# Designing a nanobody against a GH3 family protein

The target was the GH3 family domain-containing protein from Streptomyces melanogenes.

Target sequence: LSNTAGERLRDAHVLRALTTALAGGGLELRNTACRVRRDGRGTPAYEFALAPHTPWTDDETDRFLGRLDRALGDESPGYRRARAERRLGAPTALRLPADAFARDWQESVAGGIRPTQVKDRLFRQDPAQWRRLTGRTPE

Starting nanobody, numbered sequentially along the chain: EVQLVESGGGLVQTGGSLRLSCTASGSISSLNKVGWYRQVPGTQYELVAGIYGEEYTVYEDSVKGRFTISRDNAKNTLYLQMNSLKPEDTGMYYCAGETELGFEMSWGQGTQVTVSS

Backbone model:
Amino acid sequence: LSNTAGERLRDAHVLRALTTALAGGGLELRNTACRVRRDGRGTPAYEFALAPHTPWTDDETDRFLGRLDRALGDESPGYRRARAERRLGAPTALRLPADAFARDWQESVAGGIRPTQVKDRLFRQDPAQWRRLTGRTPE
Amino acid sequence: EVQLVESGGGLVQTGGSLRLSCTASGSISSLNKVGWYRQVPGTQYELVAGIYGEEYTVYEDSVKGRFTISRDNAKNTLYLQMNSLKPEDTGMYYCAGETELGFEMSWGQGTQVTVSS
């Protein structure tokens, strides 16, 4: 459950919304994770790290994000309200190579982290985990 | 939905070898991660060896150099070659995998490996 502005998003809500958004464009995504990021005014928005099978164009990415935003609202009335009331900004994307999640997994095991019972996590708010996955510093 | 079936476990002496096989009912390449997990008596499940995609492998430190994971996409099968076996390798070994964007684990029923002194 992710709830920064009343959206109350569960993994299942986001996974169904992703499926809907991908289908609309004939797009394929190997893996993804998201976090809440704040803009310069402190408005939260979801940032999605996307690892597609083949690189997406800017237009494909923008259209995907629009479909994703609508689908999230359809799955969660709290998300729709938070967007409408501008308590959340629109989702953004960070495009990663297709192997980004595999590299991240391999590095985490080599570094002594042993997540034997831990699945891949869709919501990754921890800045160190995000930096390891994306190569980006928070902010 | 992918069903996974393990085979190849058994009783072996210290220093011996076993080869575990895991056959998938669907395409094993549709799984983001696929690997071997074990549960030794009195412990939690732990990843022994895994493959993510086509190129990225991991091994638990205690098995590095002794165990080799591989797969044969034509036979839809994942293998674990276990050499130089030790009594502490005794346990139930499971083949398991995670689907793309499904975040669901598919598990086999397990195969017992017992290493005698």

All structures were computed rather than measured, so every effect on binding is a prediction.

## CDR2 and CDR3

The first candidate carried the binder swaps Y52M and A96Y. It was predicted to bind more tightly and became the working design. Met52 lost the tyrosine's hydrogen bond to target Asn31 but still lay against target Phe101, Ala102 and Trp105, a hydrophobic patch suited to methionine. Tyr96 only grazed target Arg121. The pose also shifted, and neither swap could be credited alone.

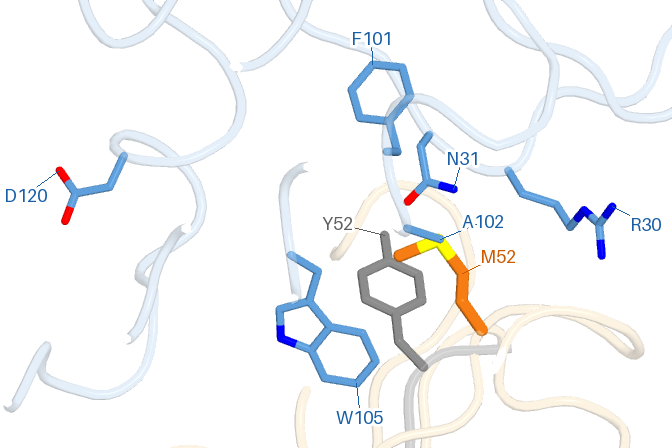
Y52M, with the old side chain gray, the new one orange and target residues, including Asn31, Phe101 and Trp105, blue. Here and below, any dashes link polar atoms that lie close in one sampled model; a bond that most other predictions lack is treated as absent in the text.

With E55G and G102L, predicted binding was weaker. Binder Glu55 had hydrogen-bonded to target His53, and the backbone of binder Gly102 to target Arg121. Both bonds disappeared in a shifted pose, and the leucine's glancing contact with target Leu15 and Thr19 apparently offered little compensation.

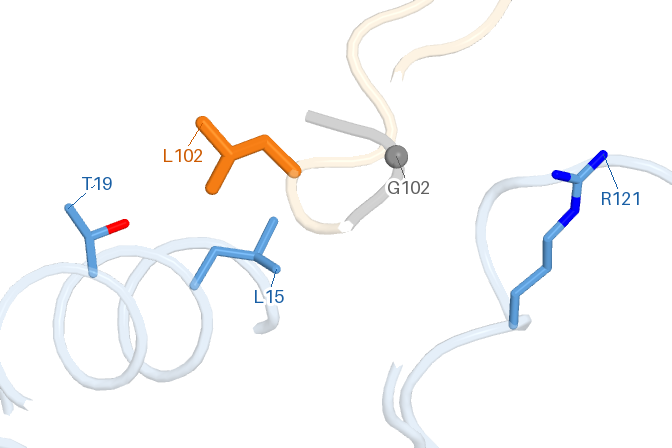
G102L beside target Leu15, Thr19 and Arg121.

T57L with F103Q was superior by the score, and both were carried forward. Leu57 brushed target Gln106, where threonine had made no lasting contact, and Gln103 rested on target Leu15 as phenylalanine had. Binder Leu101 gained packing against target Arg30, but these modest changes did not clearly explain the improvement.

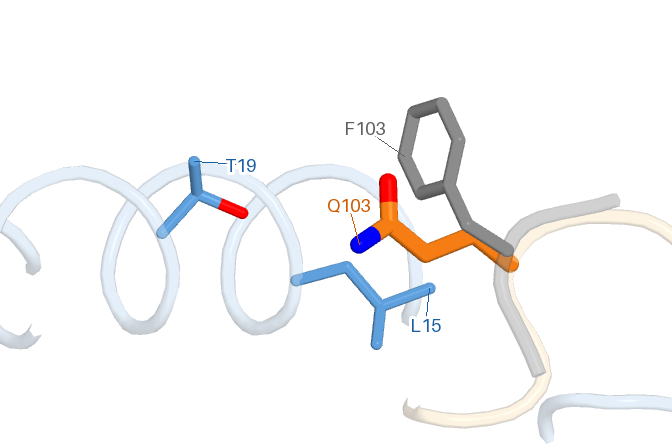
F103Q beside target Leu15 and Thr19.

## Around target Arg30, Ala102 and Pro115

The candidate bearing K33M and L101S was predicted to bind far more weakly. Binder Lys33 had leaned on target Trp105, while binder Leu101 had covered target Arg30 and Asn31 and shared a backbone hydrogen bond with that arginine. No reliable pose emerged, so lost leucine packing was only a possible cause.

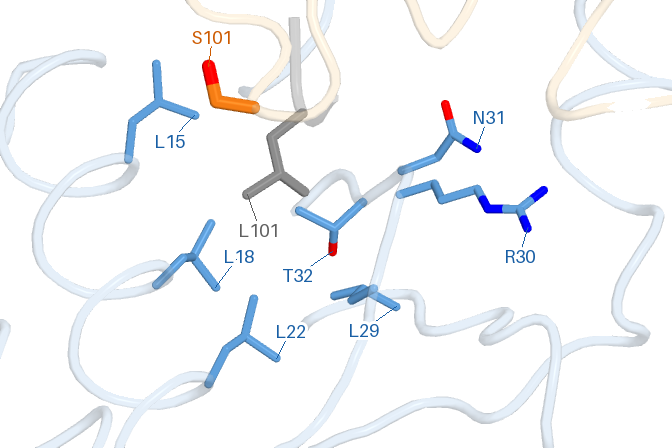
L101S laid onto the earlier pose, near target Leu29, Arg30 and Asn31.

E100Q and L101E together were far inferior by the score. Both original residues had packed against target Arg30, and the candidate could not be placed with confidence. Moving the negative charge one position along may have brought it too near the target's nonpolar Leu15 and Leu29.

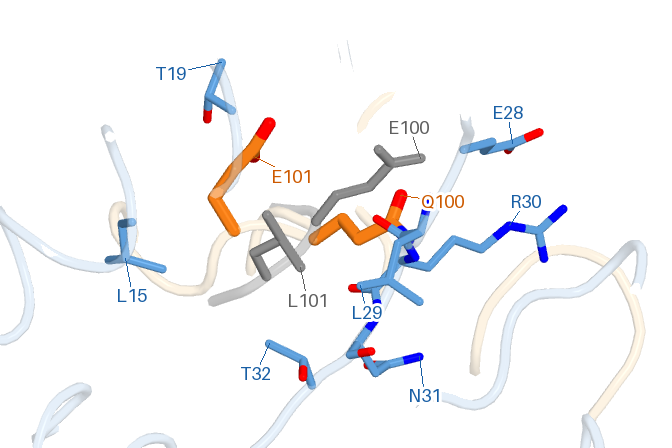
L101E and E100Q laid onto the earlier pose, near target Leu15, Glu28, Leu29 and Arg30.

Pairing Y56V with M105Q gave much weaker predicted binding. Binder Tyr56 had contacted target Asp99 and Ala102, and binder Met105 had lain along target Pro115, Thr116 and Gln117. Two patches were thus altered at once, and without a dependable pose the cause remained unclear.

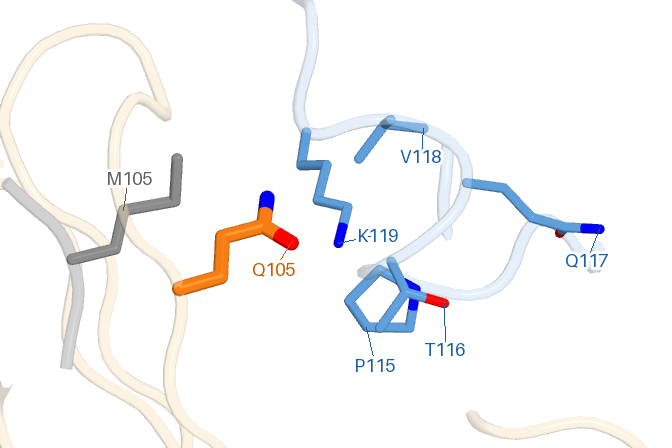
M105Q beside the target stretch from Pro115 to Lys119.

The G53W and E55T candidate was far inferior by the score. Binder Trp53 pressed against target Arg30 and Asn31, where glycine had hardly reached the arginine, but Thr55 lost the bond to target His53. The pose shifted, and binder Asn32 lost its contacts with that same target pair, suggesting that the bulky indole displaced a useful neighbor.

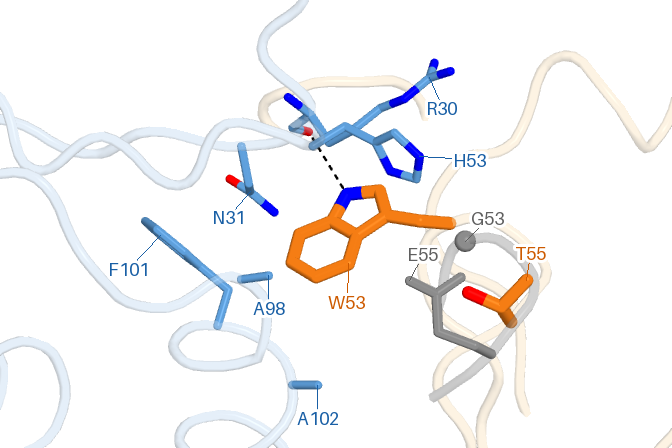
G53W and E55T with target Arg30, Asn31 and His53.

Next came Y56W with L101S, predicted to bind much more weakly. In a different pose, binder residue 56 left target Asp99 and Ala102 for a leucine-rich patch around target Leu18. Ser101 hydrogen-bonded to target Leu1 and Asp11 instead of holding target Arg30. These new contacts evidently did not make up for the original arrangement.

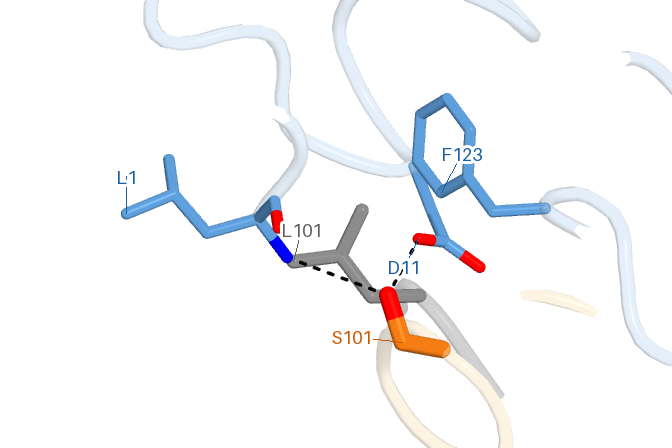
L101S with the old binder laid onto the new pose, near target Leu1, Asp11 and Phe123.

Y56I and M105W left predicted binding about the same and were not kept. Ile56 retained target Ala102 but lost target Asp99, while the new tryptophan kept target Thr116 and exchanged target Pro115 and Gln117 for Lys119. Elsewhere, a new salt bridge from binder Lys33 to target Asp120 may have offset a lost bond to target His53.

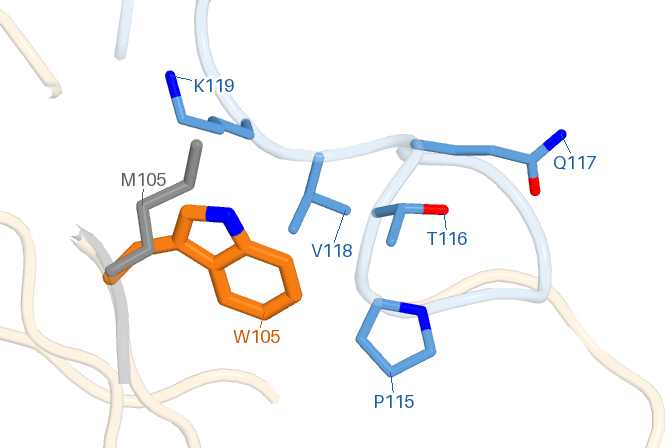
M105W beside target Pro115 through Lys119.

Combining Y96L and L101P produced a far inferior candidate by the score. Binder Tyr96 had rested on target Pro115, and no trustworthy pose showed what replaced it. Proline restricts the backbone and lacks an amide hydrogen, so it may have disrupted binder residue 101's backbone pairing with target Arg30.

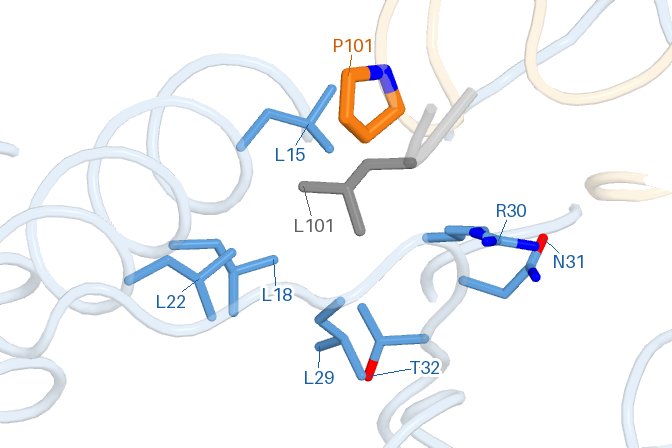
L101P laid onto the earlier pose, near target Leu15, Arg30 and Asn31.

## CDR1 and the edge of CDR2

K33R with L57I was about level by the score, so the working design stood. Arg33 kept lysine's packing on target Trp105 and added a hydrogen bond to target Asn31, but its positive charge still sat near target Arg121. Ile57 gave up only a marginal contact with target Gln106.

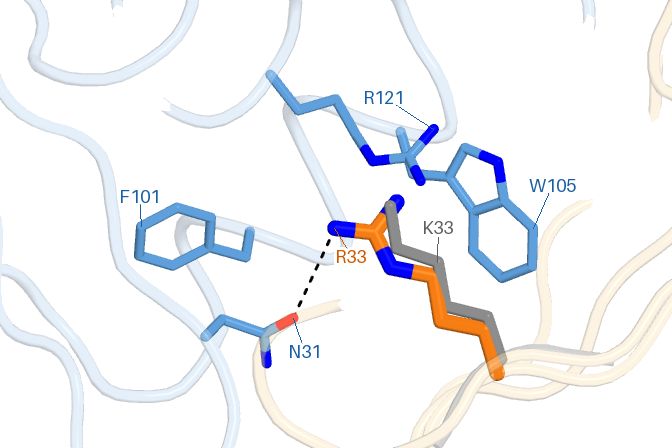
K33R among target Asn31, Phe101, Trp105 and Arg121.

After E54D and L57G, the nanobody was predicted to bind far more weakly. The swaps removed only faint contacts, with target Arg30 and Gln106 respectively, yet binder Asn32 and Leu101 also stopped packing against that arginine. Glycine may have loosened CDR2, with effects beyond its own position.

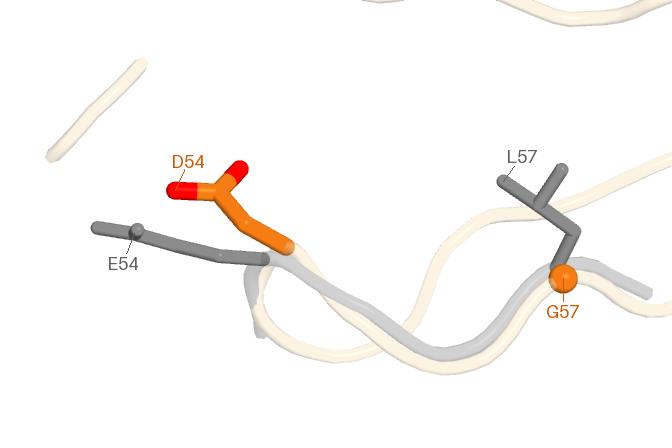
E54D and L57G, with no target residue close enough to draw.

E54D appeared again alongside E55R, with essentially unchanged predicted binding, and neither swap was kept. Asp54 again lacked a steady contact, while Arg55 packed against target His53 in place of glutamate's hydrogen bond. Tolerance of Asp54 here pointed to L57G as the likelier problem in the preceding candidate.

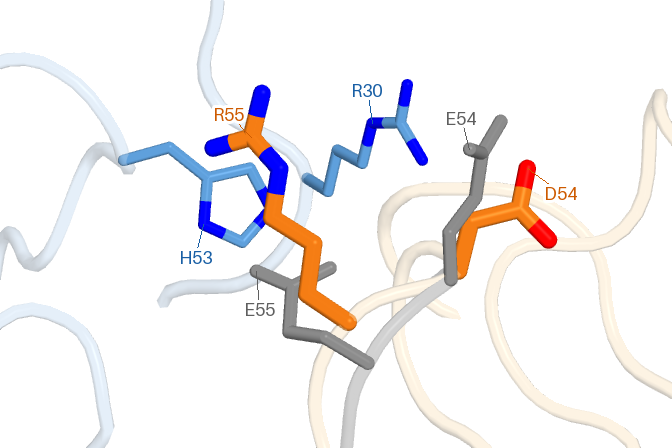
E55R and E54D with target Arg30 and His53.

## Target Val118 to Asp120 and the Arg30 loop

The candidate with Y59H and M105G was predicted to bind more tightly and became the working design. His59 preserved a backbone hydrogen bond to target Gln106. Gly105 gave up methionine's packing along target Pro115 to Gln117 and only skimmed target Lys119. In the shifted pose, binder Lys33 moved away from target Arg121, bonded to the backbone of target Val118 and formed a salt bridge with target Asp120. Removing bulk may have allowed this better charge pairing, although the swaps were not separated.

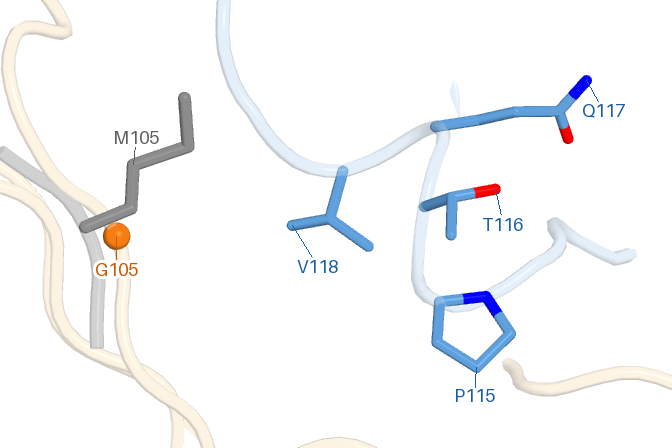
M105G beside target Pro115 through Val118.

Y96A plus E100Y was far inferior by the score. Ala96 scarcely reached target Val118, against which the tyrosine had packed. Tyr100 still lay on target Arg30 but, being neutral, could not keep glutamate's salt bridge. Either loss could have mattered.

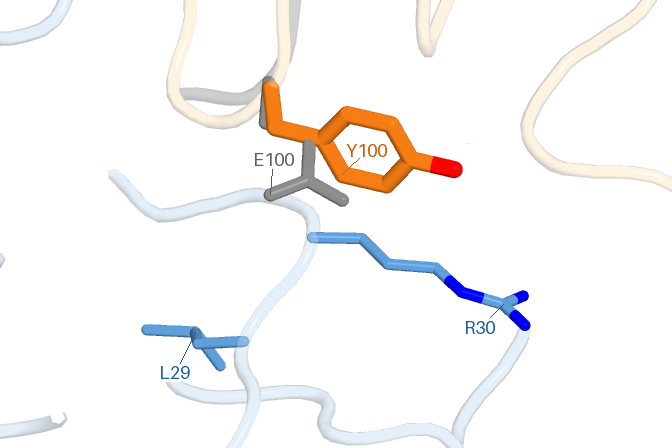
E100Y next to target Leu29 and Arg30.

For M52D with E100Y, predicted binding was much weaker. Asp52 gained a salt bridge to target Arg30 but lost methionine's contact with target Phe101, while Tyr100 traded target Arg30 for Leu29. Placing a carboxylate against a hydrophobic patch probably carried a desolvation cost, though E100Y, shared with the preceding candidate, could also have been responsible.

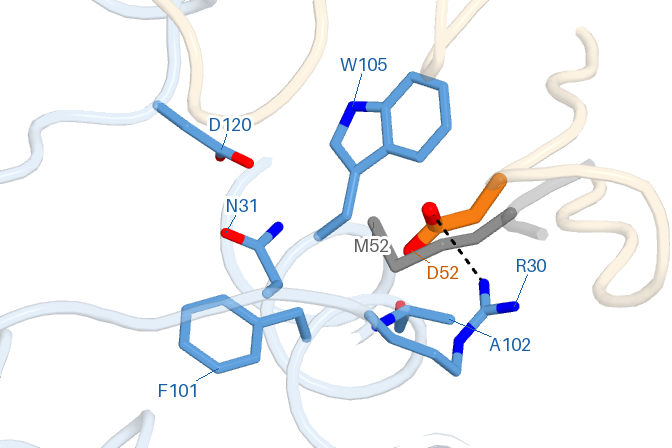
M52D among target Arg30, Phe101, Ala102 and Trp105.

N32K and V34W, both in CDR1, made the design far inferior by the score. Binder Asn32 had packed against target Arg30 and hydrogen-bonded to target Asn31, while binder Val34 had just reached target Trp105. No convincing pose remained. Lysine may have been repelled by the arginine, or tryptophan may have been too large for its site.

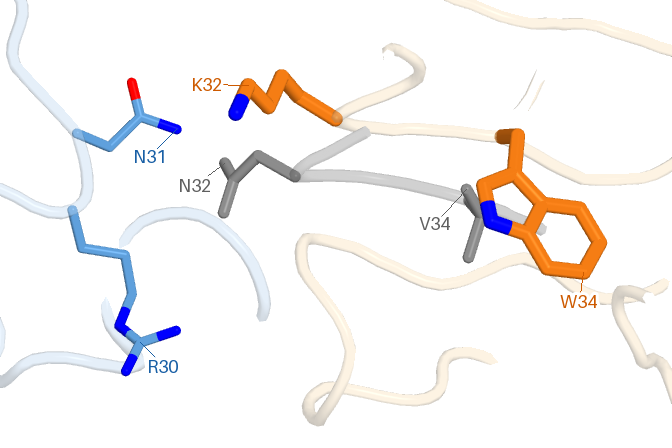
N32K and V34W with target Arg30 and Asn31.

## The whole interface

The best design carried Y52M, T57L, Y59H, A96Y, F103Q and M105G, and was predicted to bind far more tightly than the start, with a confidently modeled interface.

Final sequence: EVQLVESGGGLVQTGGSLRLSCTASGSISSLNKVGWYRQVPGTQYELVAGIMGEEYLVHEDSVKGRFTISRDNAKNTLYLQMNSLKPEDTGMYYCYGETELGQEGSWGQGTQVTVSS

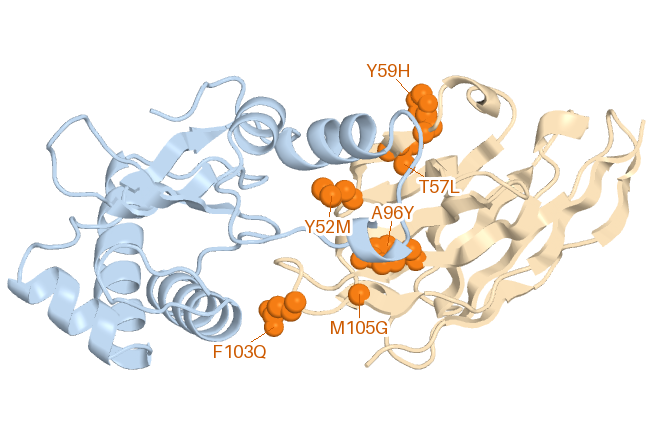
The final complex, with the target pale blue, the binder pale orange and side chains that differ from the start as orange spheres.

The predictions favored a binder that held three neighboring surfaces. At the target's Arg30 and Asn31, they favored a small polar Asn32, an acidic Glu100 and a hydrophobic Leu101 on the binder. Every candidate replacing one of these fared far worse, though each also carried a second swap.

On the target helix bearing Phe101, Ala102 and Trp105, they favored nonpolar packing from binder Leu47, Met52, Tyr56 and Val58. Along target Ile113 to Asp120, they favored the binder's aromatic Tyr37, Tyr45, Tyr96 and Trp107, with a positive residue at binder position 33 to meet the aspartate. The best design paired a minimal Gly105 with His59.

The changes to avoid, as far as paired swaps could show, were charge at binder position 52, bulk at 34 or 53, glycine at 57, a residue at 55 that no longer reached target His53, and a polar residue or proline at 101.